The starting design was a 72-residue helical minibinder directed at a DUF86 domain-containing protein from Brevundimonas. All structures and effects on binding described here were computed, and none was measured in a laboratory.

Target sequence: MPLLSERDDDLALLDVMIEALDKVARYTAEVTADQFLASTLVQDAVALNFLVVGECANQLSNDAKMQAGDAPWPRIISLRNRIAHGYQFVDRLTIFGLAIEDADVLRATLGALRTELEAN

Starting binder sequence: RNYREEFKDLSLEELAEVRVEAKRERRANEDADEEEEEEFDAIFLAIEVAMEKQGISASEFWAKVKEVAAAQ

Folding the sequences together gives this model.
């Protein structure tokens, strides 16, 4: 049952990604840009969760990614690579901006994809 | 291209305008490869360097970014 196993794997990956994005939202709730820059703990926690999202996105099947073609999959995976290989070159305001401007949109897209995959 | 040199003397409003436009271009570039993503990173890092040199706080910058984005 390769297709069933792939779907179950994709669903598990989406659950991890959604939880990671929920953590990002919680960690940055009511956090100003100055507070974010002053807290390496919050910076590292947010970055770790983006790394988790990107690693899971890298493992998602091509079929799953095509079903959510609006999601910026290459950019998500590229962020993971940049954090993993050169965190010192990723500016803190980019990480903050992703957390407060982009994470909610991605979370919604992943939720919709999860619902679609679960129904099939 | 040397974004640090290009941005070093930009005002708070000009830095925010660069940030808003670069973000829009990044979102519109759905097929960006790794080199293109690295170029966007370089732009945003150069903005941060310019902010630090001019003593612009992150909160001050982000407030301006929201203001610029809303005006569009």
């Amino acid at each position: 049952m390769p297709l069933l196993s792939e779907r179950d794997d994709d669903l598990a990956l989406l659950d991890v990604m959604i939880e990671a994005l929920d953590k990002v939202a919680r960690y940055t709730a009511e956090v100003t840009a100055d507070q974010f820059l002053a807290s390496t703990l919050v910076q590292d926690a947010v970055a770790l969760n983006f790394l988790v999202v990107g690693e899971c996105a890298n493992q998602l099947s091509n079929d799953a990614k095509m079903q959510a073609g609006d999601a910026p999959w290459p950019r998500i995976i590229s962020l993971r690579n940049r954090i993993a290989h050169g965190y010192q070159f990723v500016d803190r305001l980019t990480i903050f901006g992703l957390a407060i401007e982009d994470a909610d949109v991605l979370r919604a897209t992943l939720g919709a994809l999860r619902t679609e995959l679960e129904a099939n | 291209r040397n974004y640090r040199e290009e941005f070093k003397d930009l005002s708070l409003e000009e830095l925010a305008e660069v940030r808003v436009e670069a973000k829009r271009e990044r979102r519109a570039n759905e097929d960006a490869d790794e080199e293109e993503e690295e170029e966007f990173d370089a732009i945003f890092l150069a903005i941060e360097v310019a902010m630090e040199k001019q003593g612009i706080s992150a909160s001050e910058f982000w407030a301006k970014v929201k203001e610029v984005a809303a005006a569009q």

The binder's second helix placed Lys23 and Arg27 against the target's acidic Glu101 and Asp102. Its third helix offered Glu37 and Asp41 to the target's Arg75 and Arg82, then ran past the target's Asp91. Its fourth helix met the target's Asp34 through Ala58 and Ser59, and laid Phe61 and Trp62 on a hydrophobic patch around the target's Leu93. Substitutions below are always in the binder.

## Variant 1

With glutamine in place of Glu37 and leucine in place of Phe61, the better predicted binder was the starting design. Glu37 had formed salt bridges with the target's Arg75 and Arg82, and Phe61 had rested on its Leu93. The variant gave up both a charge and an aromatic ring and could not be placed reliably, leaving the responsible substitution unknown.

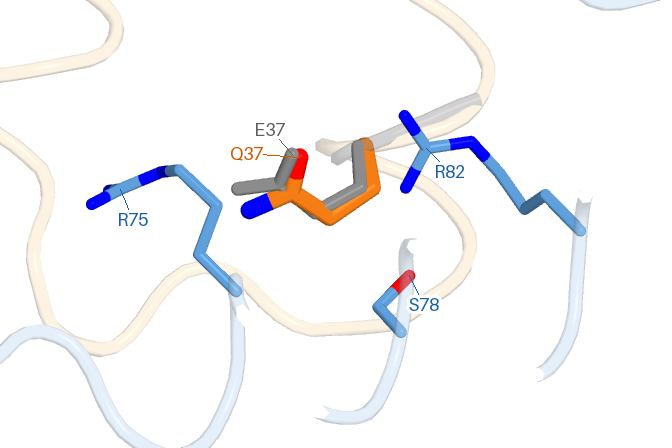
Glutamine at position 37, laid onto the earlier pose near target Arg75, Ser78 and Arg82, with the old side chain gray, the new orange and the target blue. Here and below, any dashes link polar atoms that lie close in one sampled model; the text goes by what most predictions agree on, which may be fewer bonds.

## Variant 2

The computed outcome of glutamate in place of Phe44 and methionine in place of Ala58 was essentially no change. Position 44 moved from the target's Asp91 to its Leu93 and Thr94, hydrogen bonding to the latter. Methionine reached the target's Arg92 and Leu93 but lost alanine's contacts with target Asp34 and Leu37. Gains and losses may have cancelled, and the starting design was retained.

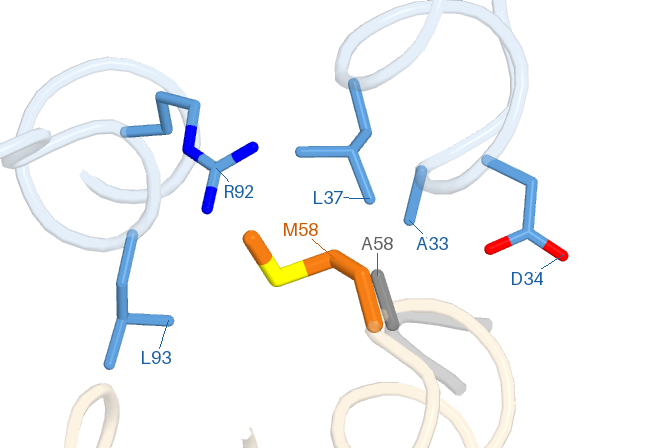
Methionine at position 58 with target Ala33, Asp34, Leu37, Arg92 and Leu93.

## Variant 3

With glycine in place of Ala58 and tyrosine in place of Ser59, predicted binding went down. Both original residues had hydrogen bonded to the target's Asp34, and the variant found no dependable pose. Glycine may have loosened the helix, or tyrosine may have crowded this close approach.

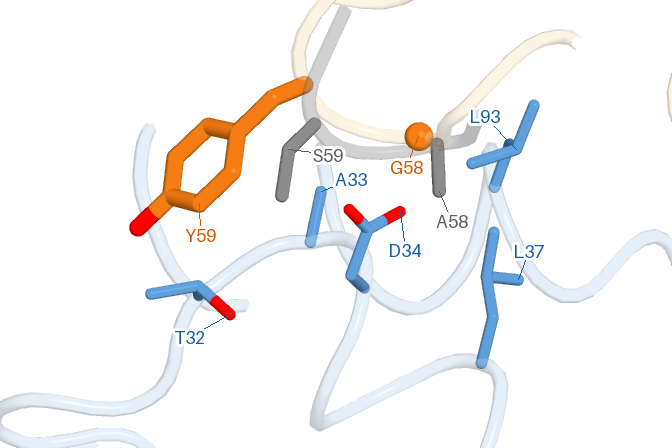
Glycine 58 and tyrosine 59 with target Thr32, Ala33 and Asp34.

## Variant 4

Arginine in place of Glu37 and valine in place of Phe61 gave a poorer predicted binder than the starting design. Its position on the target was uncertain. A positive charge would have faced the target's Arg75 and Arg82, while valine offered less surface to its Leu93. Either could explain the loss.

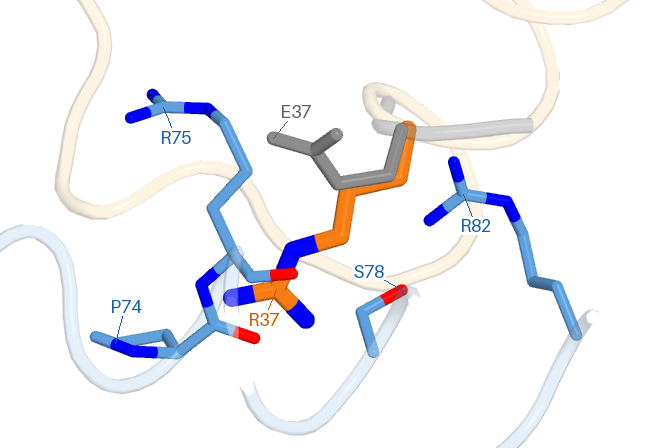
Arginine at position 37, laid onto the earlier pose near target Arg75 and Arg82.

## Variant 5

Serine in place of Asn29 and aspartate in place of Glu48 brought no clear change in modelled engagement. Position 29 kept its backbone hydrogen bond to the target's Arg75, which needed no particular side chain. Aspartate withdrew from packing against the target's Asp91 but still held a negative charge near it. Neither substitution was kept.

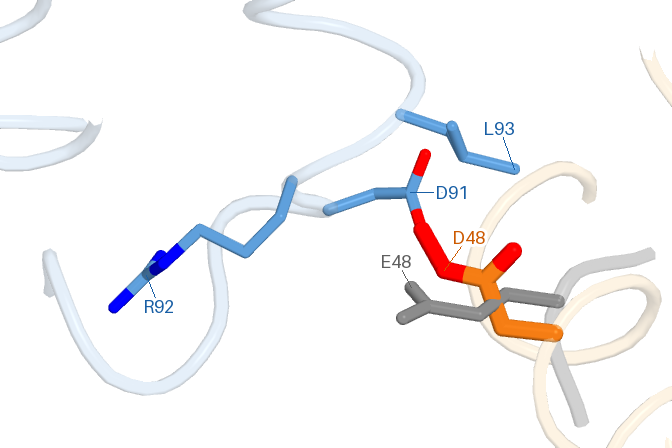
Aspartate at position 48 with target Asp91, Arg92 and Leu93.

## Variant 6

With arginine in place of Lys23 and aspartate in place of Ser59, predicted binding went up. Lysine had paired with the target's Glu101, whereas arginine's broader charged group also reached its Asp102. Aspartate added hydrogen bonds to the target's Thr32 and the backbone of its Ala33 and Asp34. Capping this helix end plausibly outweighed the nearby like charge of target Asp34. The variant became the best design so far.

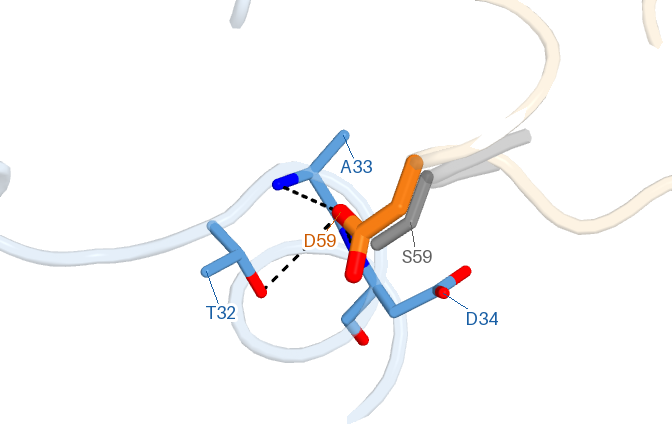
Aspartate at position 59 with target Thr32, Ala33 and Asp34.

## Variant 7

Glutamate in place of Arg26 and isoleucine in place of Glu30 gave a better predicted binder than the best design so far. At position 26, a like charge near the target's Arg82 became a salt bridge, while packing on its Arg75 persisted. Glu30 had only grazed the target's Pro74, but isoleucine settled on the nonpolar ring of its Pro72. Either could have helped, and both were carried forward.

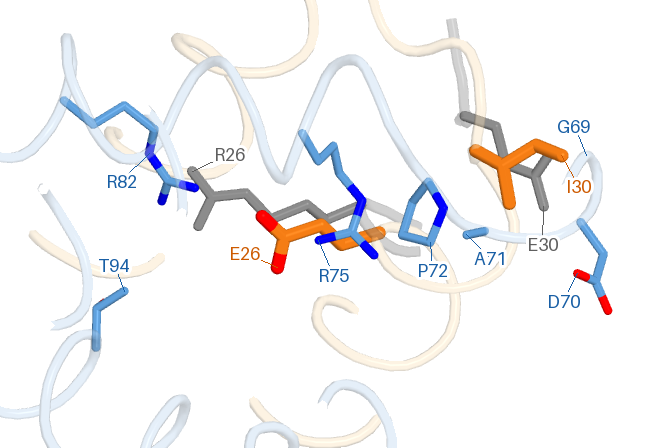
Glutamate 26 and isoleucine 30 with target Pro72, Arg75 and Arg82.

## Variant 8

The computed outcome of lysine in place of Ala58 and proline in place of Phe61 was a large loss. No reliable pose emerged. Alanine had fitted against the target's Ala33, Asp34 and Leu37, where a long charged chain may have been awkward. Proline removed the ring that had touched the target's Leu93 and probably disturbed the binder's fourth helix.

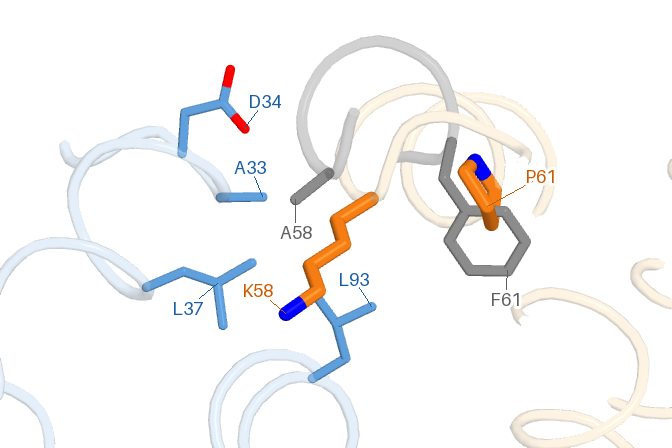
Lysine 58 and proline 61 with target Ala33, Asp34, Leu37 and Leu93.

## Variant 9

With methionine in place of Glu26 and aspartate in place of Glu52, predicted binding fell. Methionine still lay against the target's Arg75 but could not pair with its Arg82. The shorter aspartate lost a salt bridge to the target's Arg92. This suggested that packing did not replace charge pairing, although the two losses could not be weighed separately.

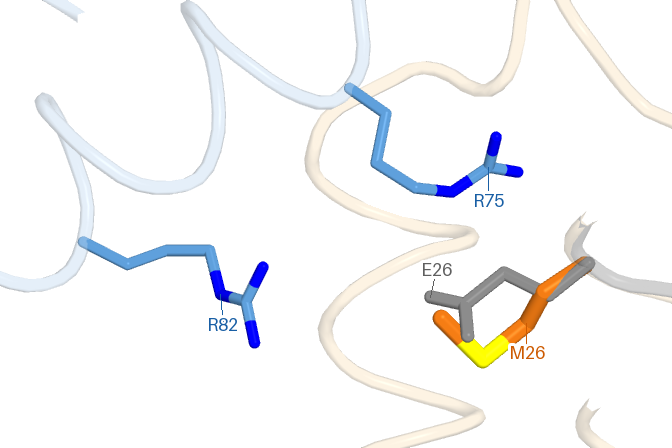
Methionine at position 26 with target Arg75 and Arg82.

## Variant 10

Asparagine in place of Asp31 and phenylalanine in place of Trp62 yielded a better predicted binder, which became the best design so far. Position 31 remained marginal to the target's Pro74. Phenylalanine kept tryptophan's contacts with the target's Phe96, Gly97 and Ile100, left its Glu101, and reached its Ala33 and Leu93. The smaller ring may have suited this nonpolar patch, but its contribution was not isolated.

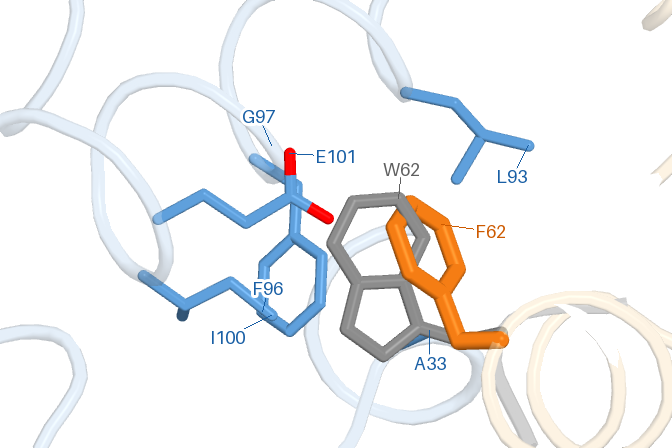
Phenylalanine at position 62 with target Ala33, Leu93, Phe96, Gly97 and Ile100.

## Variant 11

Tyrosine in place of Arg19 and asparagine in place of Leu45 left modelled engagement about the same. Tyrosine exchanged a salt bridge with the target's Glu101 for a hydrogen bond and packing, apparently a fair trade. Position 45 only brushed the target's Asp91 with either side chain. The variant was set aside.

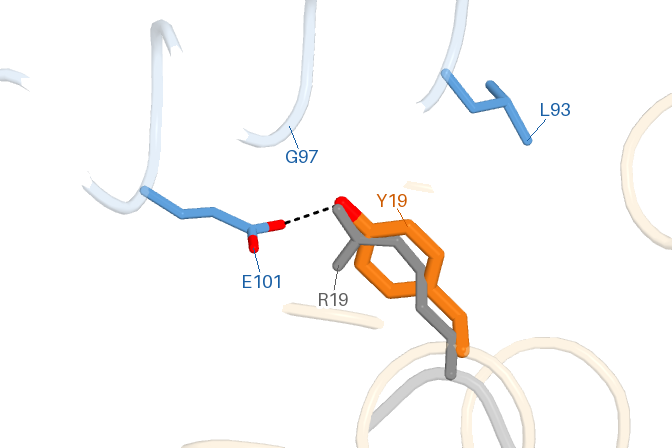
Tyrosine at position 19 with target Leu93, Gly97 and Glu101.

## Variant 12

With glutamine in place of Ala32 and aspartate in place of Glu34, predicted binding stayed put. Binder position 32 remained at the fringe of the target's Pro74 and Arg75, and binder position 34 had no steady partner before or after. These peripheral substitutions were not retained.

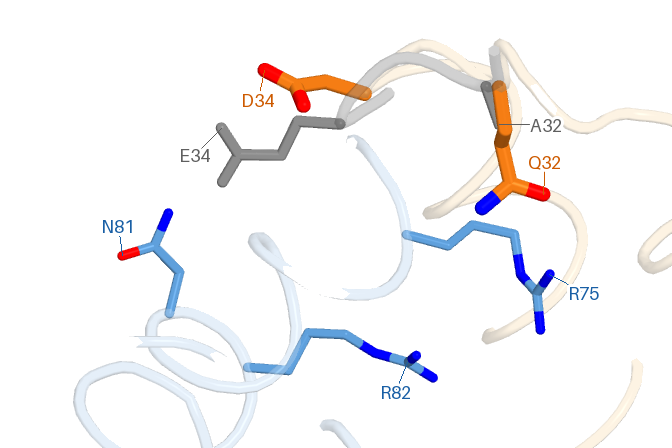
The binder's glutamine 32 and aspartate 34 with target Arg75, Asn81 and Arg82.

## Variant 13

With glutamine in place of Arg27 and histidine in place of Asp59, the better predicted binder was by far the best design so far. The variant had no trustworthy pose. It removed both the charge that paired with the target's Glu101 and Asp102 and the carboxylate that hydrogen bonded around its Thr32, probably weakening two separate anchors at once.

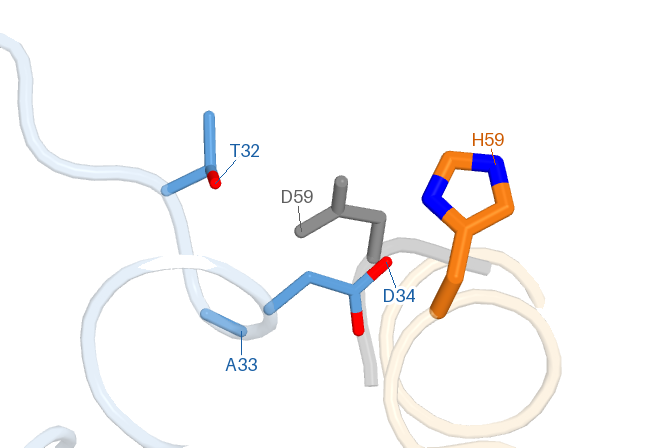
Histidine at position 59 with target Thr32, Ala33 and Asp34.

## Variant 14

The computed outcome of leucine in place of Glu37 and serine in place of Glu48 was a large improvement. Glu37 had by now been packing on the target's Arg75 and Arg82 without salt bridges. Leucine lay on its Pro74 and Arg75, whose ring and aliphatic stem suit a nonpolar partner. Serine gave up a salt bridge to the target's Arg92 but replaced a like charge near its Asp91 with a hydrogen bond. Both were carried forward, their individual shares unknown.

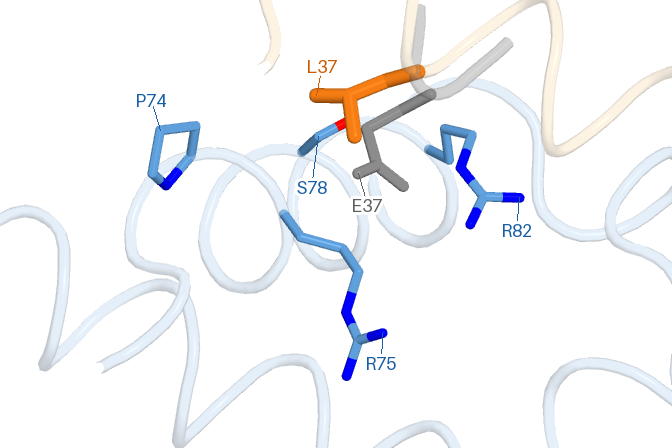
The binder's leucine 37 with target Pro74, Arg75, Ser78 and Arg82.

## Variant 15

With arginine in place of Glu34 and tryptophan in place of Phe62, predicted binding hardly moved. Binder position 34 lost only a faint contact with the target's Ser78. Tryptophan again covered the target's Phe96, Gly97, Ile100 and Glu101. Both rings thus appeared acceptable, which cautions against crediting phenylalanine alone for the earlier gain. Neither substitution was adopted.

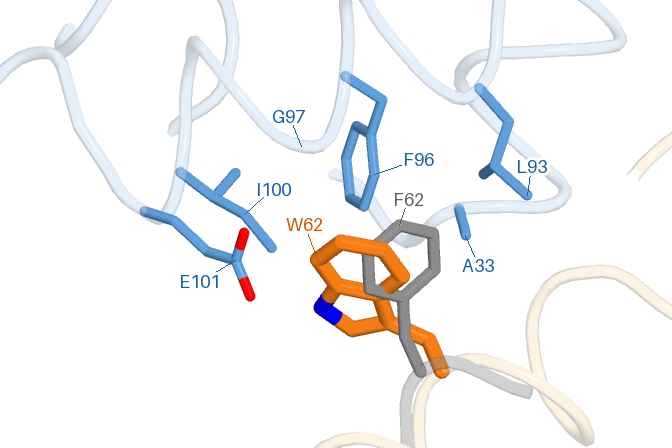
Tryptophan at position 62 with target Phe96, Gly97, Ile100 and Glu101.

## Variant 16

Phenylalanine in place of Asp59 and histidine in place of Phe62 gave a far poorer predicted binder than the best design so far. Position 59 retained only a backbone hydrogen bond to the target's Asp34. The smaller, more polar histidine merely skimmed the target's Ala33, Phe96 and Ile100. The fourth helix seemed to have lost much of both its polar and its hydrophobic hold.

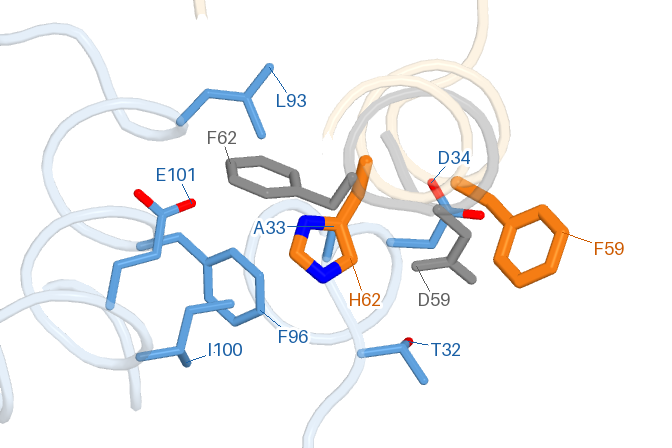
Phenylalanine 59 and histidine 62 with target Thr32, Ala33, Asp34, Phe96 and Ile100.

## Variant 17

Histidine in place of Arg23 and tyrosine in place of Phe62 brought a loss in modelled engagement. Histidine, usually uncharged, offered hydrogen bonds and packing to the target's Glu101 and Asp102 instead of salt bridges. Tyrosine hydrogen bonded to the target's Glu101 but left its Ala33 and Gly97. Weaker charge pairing or a shifted ring could each have been responsible.

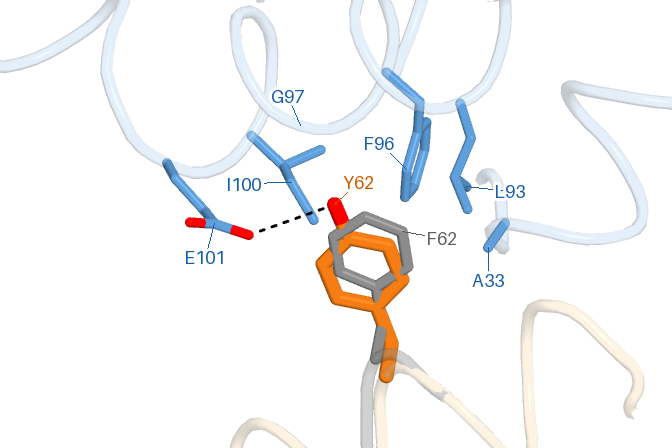
Tyrosine at position 62 with target Leu93, Phe96, Ile100 and Glu101.

## Variant 18

With proline in place of Ile30 and threonine in place of Met51, predicted binding held roughly level. Proline, in a binder loop, kept contact with the target's Pro72 but not its Asp70 or Ala71. Threonine fell short of the target's Leu93, which methionine had touched. The lost contacts were apparently dispensable, but the variant offered no gain and was dropped.

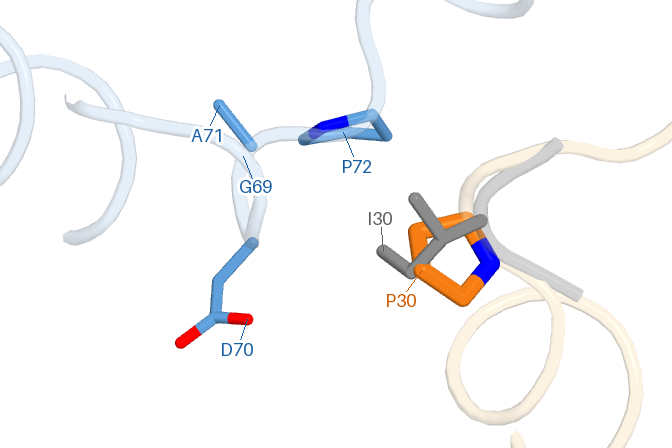
Proline at position 30 with target Asp70, Ala71 and Pro72.

## Variant 19

With glutamate in place of Asp41 and lysine in place of Asp59, the better predicted binder remained the best design so far. Glutamate preserved the salt bridge to the target's Arg82, making position 59 the likelier cause. Although opposite in charge to the target's Asp34, lysine kept only a backbone hydrogen bond to it. Hydrogen bond geometry appeared to matter more here than net charge.

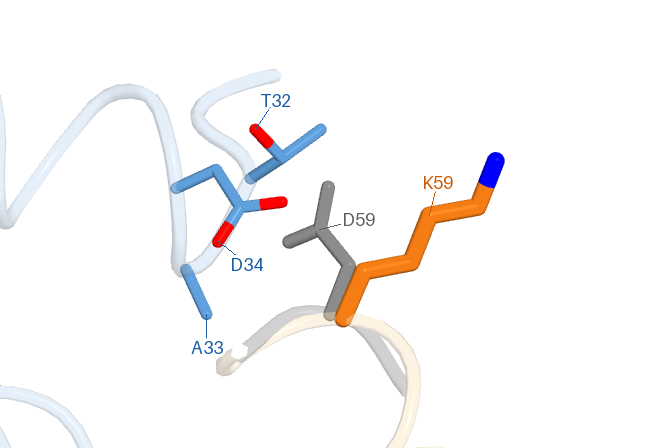
Lysine at position 59 with target Thr32, Ala33 and Asp34.

## The resulting design

The best design overall was variant 14, with a confidently modelled interface and far better predicted binding than the start. It had accumulated Arg23, Glu26, Ile30, Asn31, Leu37, Ser48, Asp59 and Phe62.

Final binder sequence: RNYREEFKDLSLEELAEVRVEARREERANINADEEELEEFDAIFLAISVAMEKQGISADEFFAKVKEVAAAQ

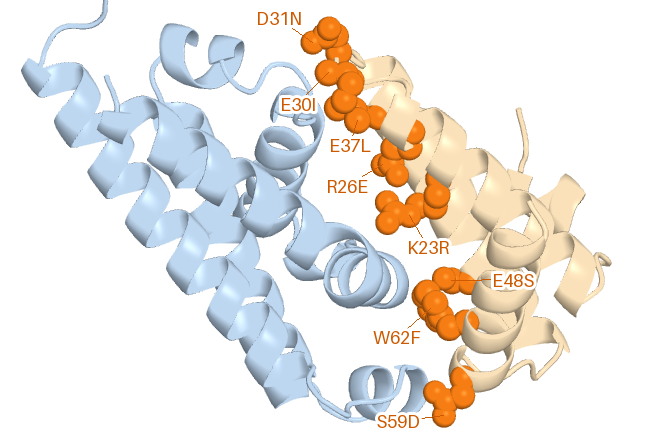
The final complex, with the target pale blue, the binder pale orange and the side chains that differ from the start as orange spheres.

Because substitutions came in pairs, preferences at single positions remain inferences. The predictions favored matching charges: arginines at binder positions 23 and 27 for the target's Glu101 and Asp102, and acids at 26 and 41 for its Arg75 and Arg82. They also favored nonpolar residues at binder positions 30 and 37, against the target's Pro72 and Pro74, and a small neutral hydrogen bonding residue at 48 beside its Asp91.

On the binder's fourth helix, the favored arrangement was alanine at 58, aspartate at 59 to cap the target's helix near Thr32, and phenylalanine or tryptophan at 62 over its Phe96, Gly97 and Ile100. The predictions argued against aromatic or positive residues at 59, glycine or lysine at 58, histidine or tyrosine at 62, replacing Phe61, and removing the charge at 23, 26 or 27.